Side-chain swaps in a minibinder against a WYL domain-containing protein

The target was a WYL domain-containing protein from Actinomycetes.

Target sequence: MSKVDRAPENNGTDAEDPEVNHAVIAAIAAAIRDVEWFRFDDRGTSRLVEPYRLLSWQRRWYLVGRDPVSEKWDVFRADWIEPRMPTRRRFSPSPLPGGDYTAFAMHSIAASGWKVHARLRVAAPAEAVLARINHAVGVVESISDTESVLVTGADSLETIAAYISMLGMDFTVESPAAPIPHLRHLADVYLRATNVDGK

Starting binder sequence: GYLNIEASFFSKEQREEFLEELESYVKRKKISVDVDLDSNGFLTLRFDIDDDEEDDELLSFLFKLFEKLDGNVLDLDFDN

A model of the two together, with the target as the first chain:
Amino acid sequence: MSKVDRAPENNGTDAEDPEVNHAVIAAIAAAIRDVEWFRFDDRGTSRLVEPYRLLSWQRRWYLVGRDPVSEKWDVFRADWIEPRMPTRRRFSPSPLPGGDYTAFAMHSIAASGWKVHARLRVAAPAEAVLARINHAVGVVESISDTESVLVTGADSLETIAAYISMLGMDFTVESPAAPIPHLRHLADVYLRATNVDGK
Amino acid sequence: GYLNIEASFFSKEQREEFLEELESYVKRKKISVDVDLDSNGFLTLRFDIDDDEEDDELLSFLFKLFEKLDGNVLDLDFDN
């Protein structure tokens, strides 16, 4: 007797107003443009950083910044940021070690935002990988006409394995090691499923 | 100065819709933009910006549009 019922009440949109969230992102962008120290609360903890880049990935926004005292580079979730008054104090930019902000951010996001990630070396050109894997699954870096790297991540091993299964090409896991046992398990499952002799 | 964005989208269809809405907006606001799409499907946008109020409106528009269409912003930077 399941009389139906009612829909969920969702306005999970926060009553907090999405425009306030976009205003936070705009405040960060202005500090980057003006090369000014950015002061903010990060889940209640006061922070002062040199802001360098903004990125968004899978509907979340991220700030790449450097603590001017510890000189540590880090990635901050913009949805956890509450900006404070503009500092109006310019800083002299320091180079990111390695120089690649996107790679830094993606690895940091994987460590703090995704539960699982993988960097795969694929024995195919980037164009072939992109024909199989859409851009929302990950970032593809071209190495040569015959080789590329796919960086991907998700909240579970099952989801990342599904992304990887779309590839259909030879690859190796460059890092980290964590996905490897799950991928081996799935390979074994597939081998058993396709053994028509019933061994 | 300039606003530079590198982005990717889940599907070609979402990218095309993004570009159509962007074109309408920049034409209406008389904003200059250079658009490049590489062979790997990464979109590079370079906006000519020189007024802080217009910059904030552009950024708000872009952030909402990327969110609507599930775009990933792989880099966002400002230069002269």

All structures and outcomes reported here are computed predictions, plausible but untested by experiment.

The first design changed binder lysine 64 to glutamate, asparagine 72 to lysine and leucine 74 to phenylalanine, and scored far below the starting sequence. The original residues had contacted target His22 (from Lys64), Trp57 and Gln58 (from Asn72), and Thr102 (from the Leu74 backbone). The variant could not be placed reliably, leaving the cause unclear.

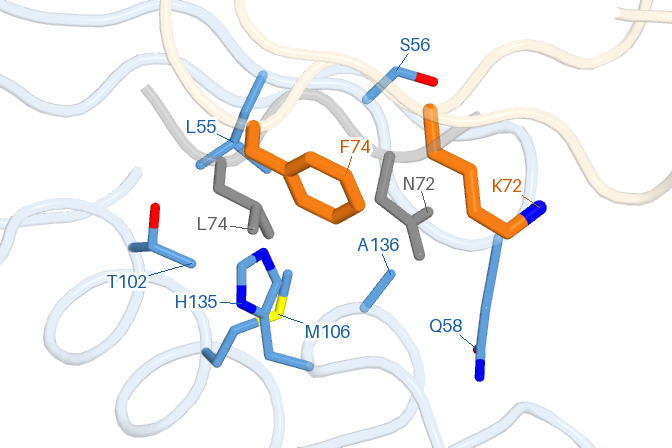
Leucine 74 to phenylalanine and asparagine 72 to lysine (old side chains gray, new orange), with target Ser56, Gln58 and Thr102 in blue. In every panel, a dashed line is a polar contact in that particular model; some don't hold up in repeat predictions, and the text doesn't count them.

Swapping valine 73 to serine and phenylalanine 78 to tyrosine, both in the binder's fourth strand, scored above the start and gave the new parent sequence, the basis for further swaps. Tyr78 kept the ring's contacts with target Ala29, Ile32 and Arg33. The binder shifted, and the backbone pairing with target Ser56 passed from position 73 to Leu74. Binder Leu74 and Asp75 gained packing against target Trp61 and Leu55, respectively, while Asn72 lost its contacts. The strand may have fitted better this way, although neither swap was tested alone.

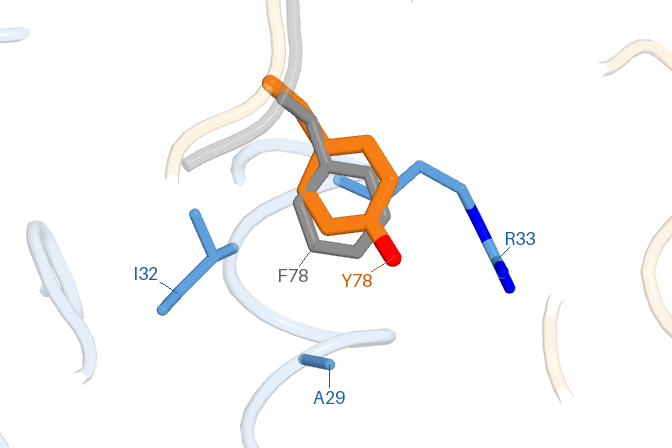
Phenylalanine 78 to tyrosine, with target Ala29, Ile32 and Arg33.

With phenylalanine 10 changed to glutamine, leucine 59 to phenylalanine and serine 60 to lysine, the design scored level with the parent sequence and was not kept. Loop position 10 left the target patch around Leu130 and His135 as the binder shifted, whereas Phe59, in the second helix, reached target Ile25, Ala26, Ala29 and Leu54. Lys60 made no lasting contact. The hydrophobic gain may have offset the loss.

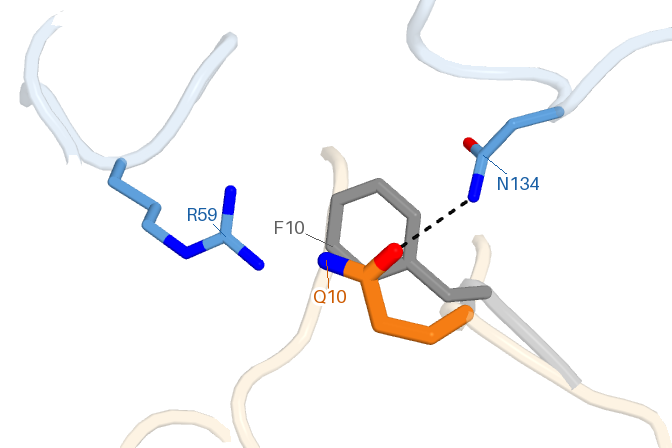
Phenylalanine 10 to glutamine, with target Arg59 and Asn134 and the old binder overlaid on the new pose.

Changing aspartate 70 to glutamate and leucine 76 to lysine scored below the parent sequence. The binder sat differently, and loop position 70 lost its salt bridge to target Arg59. Leu76 had held target Leu54 through both backbone and side chain, but Lys76 did neither, probably because a charge suited that nonpolar site poorly.

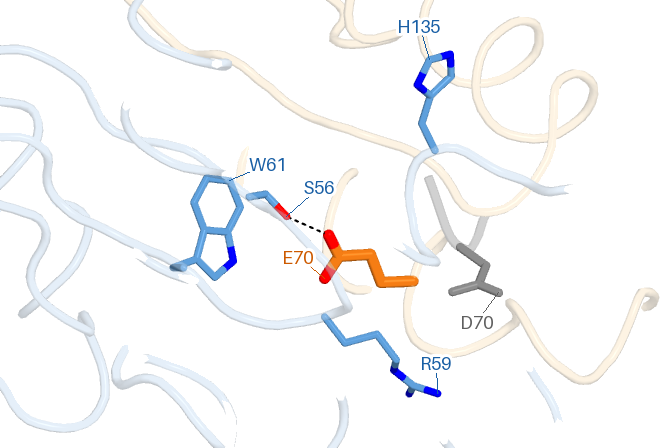
Aspartate 70 to glutamate, with target Arg59, Trp61 and His135.

A design that took phenylalanine 10 to tryptophan, aspartate 55 to proline and tyrosine 78 to proline scored far below the parent sequence. No dependable complex emerged. Binder Asp55 had formed a salt bridge with target Arg33, against which Tyr78 had also rested. Proline lacks a backbone amide hydrogen and may have disturbed both helix and strand.

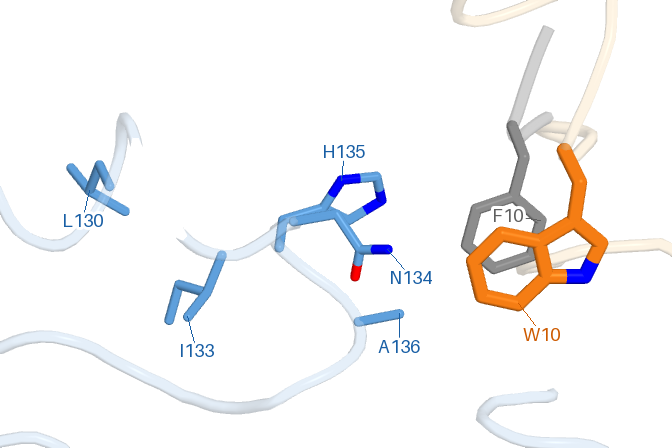
Phenylalanine 10 to tryptophan, with target Leu130, Ile133 and His135.

Swaps of phenylalanine 63 to isoleucine and tyrosine 78 to glutamate scored below the parent sequence. Ile63, in the second helix, kept contact with target Ile25 and Trp61 and added His22, but Glu78 no longer reached target Ala29. Replacing a ring with a charge on this partly nonpolar surface was the likelier cost.

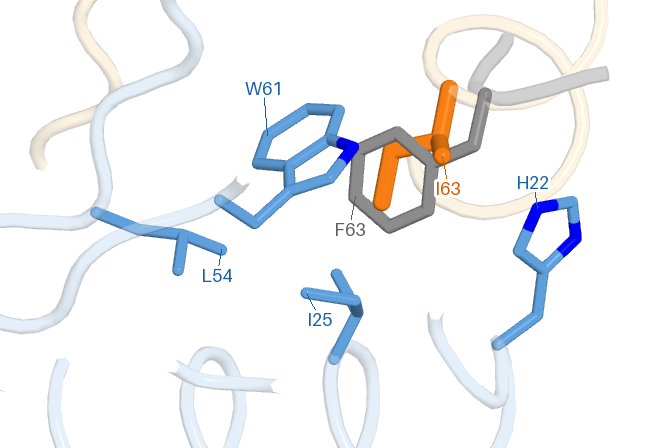
Phenylalanine 63 to isoleucine, with target His22, Ile25 and Trp61.

Changing lysine 64 to glutamate, leucine 74 to phenylalanine and aspartate 77 to glycine scored about even with the parent sequence, which was retained. Phe74 preserved the contacts with target Ser56 and Trp61. Glu64 only grazed target His22, and Gly77 lost a salt bridge to target Arg53, while binder Phe66 gained contact with target Trp61. Tolerance of two swaps from the first design cast suspicion on its Lys72, though the parent sequence had since changed.

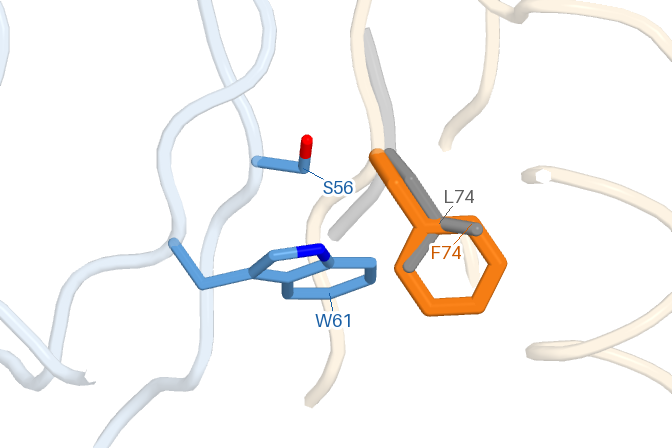
Leucine 74 to phenylalanine, with target Ser56 and Trp61.

The combination of leucine 59 to phenylalanine, aspartate 75 to glycine and leucine 76 to phenylalanine scored below the parent sequence. Both new rings met target Ala29 and Leu54, but Gly75 gave up a salt bridge to target Arg53 and packing against target Leu55. That loss, glycine's flexibility within a strand, or crowding between the rings could have outweighed the gains.

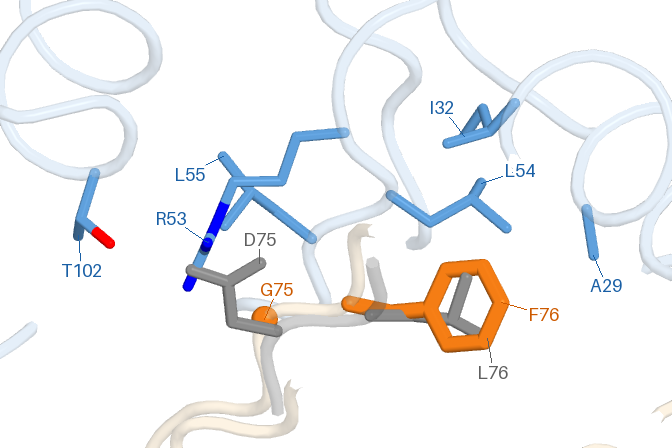
Leucine 76 to phenylalanine and aspartate 75 to glycine, with target Ala29, Arg53, Leu54 and Leu55.

Swapping phenylalanine 66 to histidine and aspartate 70 to glutamate scored far below the parent sequence. Helix residue Phe66 had lain against target Ser56, whereas the more polar histidine found no stable partner. Glu70 again lacked the salt bridge to target Arg59, touching target His135 instead, which suggested that side-chain length mattered as well as charge.

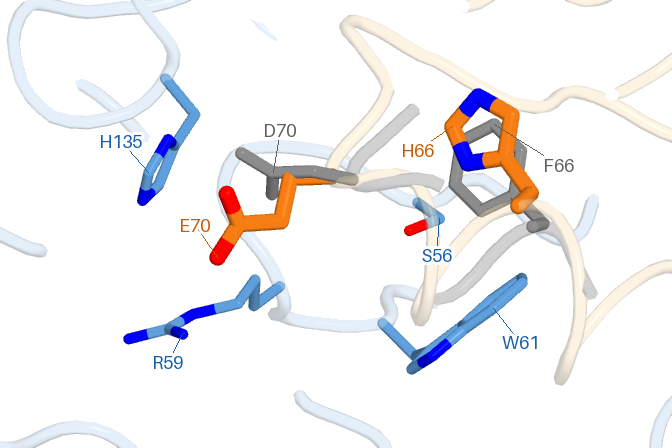
Aspartate 70 to glutamate and phenylalanine 66 to histidine, with target Ser56, Arg59 and His135.

When asparagine 40 went to leucine, aspartate 55 to proline and lysine 64 to arginine, the design scored far below the parent sequence. The binder shifted, with loop residue Leu40 reaching target Leu130 and His135 and Arg64 only brushing target His22. Binder positions 52 and 55 both lost their salt bridges to target Arg33, consistent with proline distorting the helix.

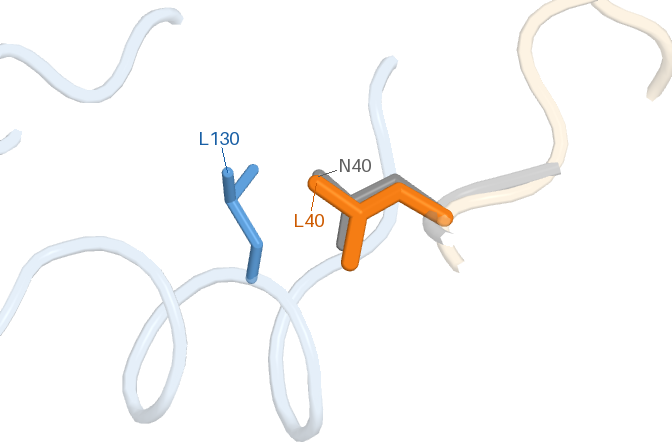
Asparagine 40 to leucine, with target Leu130 and the old binder overlaid on the new pose.

Changing glutamate 6 to lysine, asparagine 40 to phenylalanine and serine 73 to valine scored below the parent sequence. Position 6 stayed off the interface, and Phe40 met target Leu130. Val73 reclaimed the backbone pairing with target Ser56, while binder Leu74 and Asp75 lost the contacts gained in the second design. Position 73 thus appeared to set the strand's alignment.

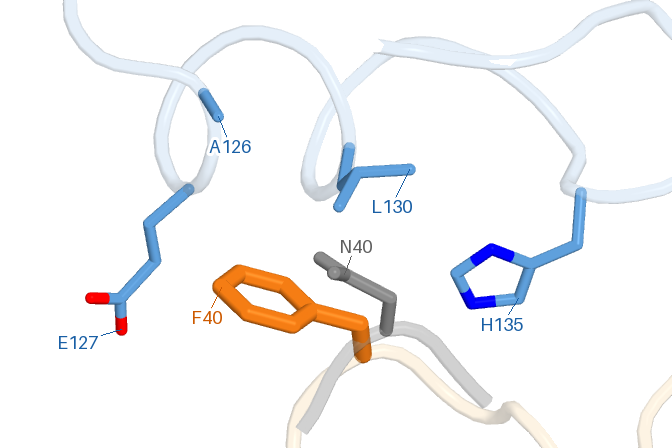
Asparagine 40 to phenylalanine, with target Glu127 and Leu130 and the old binder overlaid on the new pose.

Swaps of phenylalanine 63 to histidine, aspartate 70 to glutamine and leucine 76 to histidine scored far below the parent sequence. The binder's placement was uncertain. Two hydrophobic contact residues had become more polar and the charge facing target Arg59 was gone, any of which could have contributed.

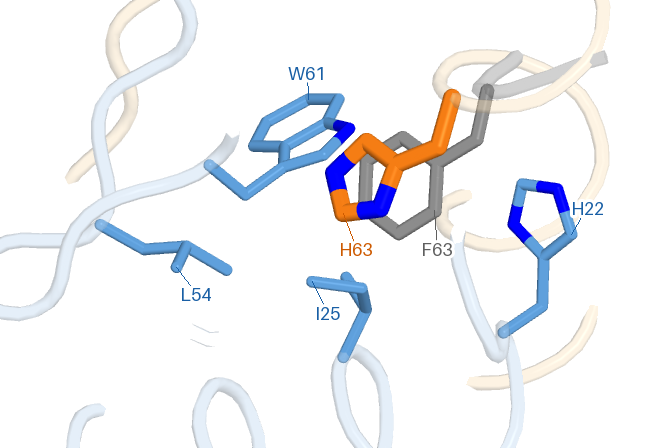
Phenylalanine 63 to histidine, with target Ile25, Leu54 and Trp61.

The design changing phenylalanine 10 to tyrosine, aspartate 75 to glutamate and aspartate 77 to serine scored above the parent sequence and replaced it. The longer Glu75 kept the salt bridge to target Arg53, also lay against that residue, and added a hydrogen bond to target Thr102. Ser77 still touched Arg53 without a salt bridge, and Tyr10 retained target Leu130 and His135 but not Ile133 or Asn134. Glutamate's reach was a plausible explanation, though it was not isolated.

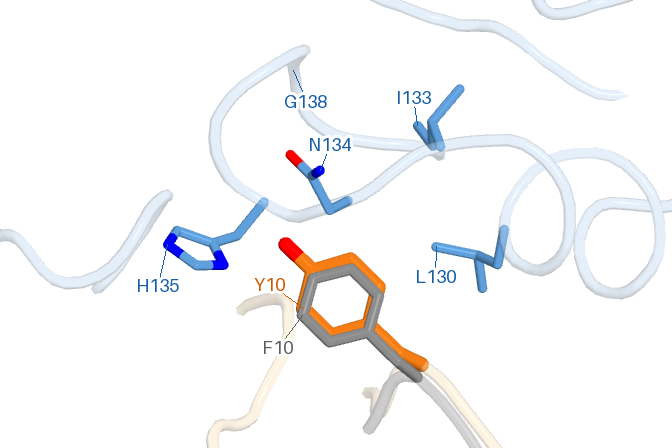
Phenylalanine 10 to tyrosine, with target Leu130, Ile133 and His135.

Taking phenylalanine 63 to methionine, glutamate 67 to aspartate and glutamate 75 to glutamine scored below this parent sequence. Met63 lost contact with target Leu54, and the shorter Asp67 kept a hydrogen bond to target Trp61 but not to His22. Neutral Gln75 offered target Arg53 a hydrogen bond in place of a salt bridge. The polar losses may have mattered most.

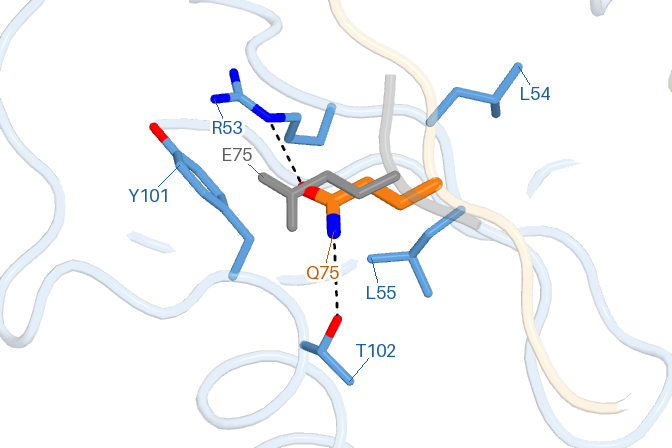
Glutamate 75 to glutamine, with target Arg53, Leu55 and Thr102.

With tyrosine 10 changed to arginine, lysine 64 to leucine and leucine 76 to phenylalanine, the design scored far below the parent sequence. The replaced residues had rested on target Leu130 and His135 (from Tyr10), His22 (from Lys64) and Leu54 (from Leu76). No reliable binding mode remained, so the contacts could not explain the drop.

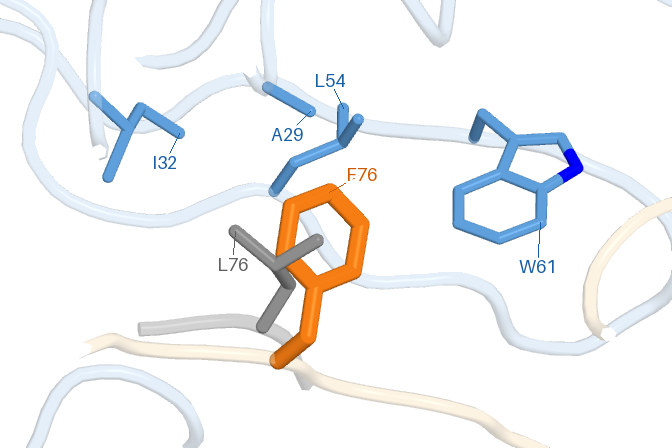
Leucine 76 to phenylalanine, with target Ala29, Ile32 and Leu54.

Swapping phenylalanine 42 to valine, phenylalanine 63 to valine and serine 73 to threonine scored above the parent sequence, and all three were kept. Val42, in the third strand, let go of target Glu141 and Ser142. Val63 traded target Ile25 and Leu54 for His22 while retaining Trp61, and Thr73 made only glancing contacts. Binder Phe66 and Tyr78 gained packing against target Trp61 and Ala29, respectively. Smaller side chains at 42 and 63 may have let these rings settle, but the contacts did not clearly explain the gain.

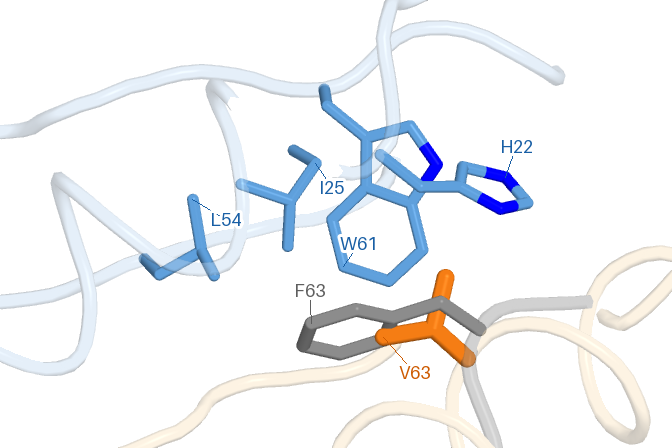
Phenylalanine 63 to valine, with target His22, Ile25, Leu54 and Trp61.

This design was the best overall, scoring far above the start with a confidently predicted interface.

Final binder sequence: GYLNIEASFYSKEQREEFLEELESYVKRKKISVDVDLDSNGVLTLRFDIDDDEEDDELLSFLVKLFEKLDGNTLELSYDN

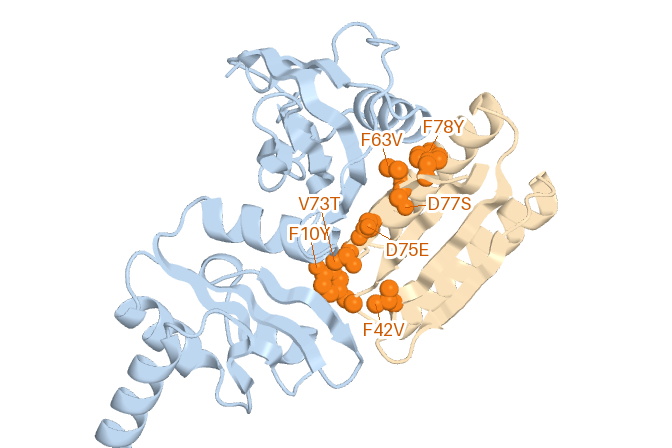
The final complex, with the target pale blue, the binder pale orange and the side chains that differ from the start as orange spheres.

The predictions favored a binder strand paired with target Ser56 and Leu54 through positions 74 and 76, with serine or threonine at 73, a hydrophobic residue at 74, leucine at 76 and an aromatic ring at 78. Along the binder's helix, they favored nonpolar Val63 and Phe66 against target Trp61, with Glu67 hydrogen-bonded to target His22 and Trp61. The target's arginines were best met by acids: binder Asp52, Asp55 and Asp56 at Arg33, Glu75 at Arg53, and the short Asp70 at Arg59. Although swaps were only tested in combination, the predictions argued against proline at 55 or 78, histidine at 63 or 66, a charge at 78, loss of the acid at 75, and every replacement tried for Asp70 or Leu76.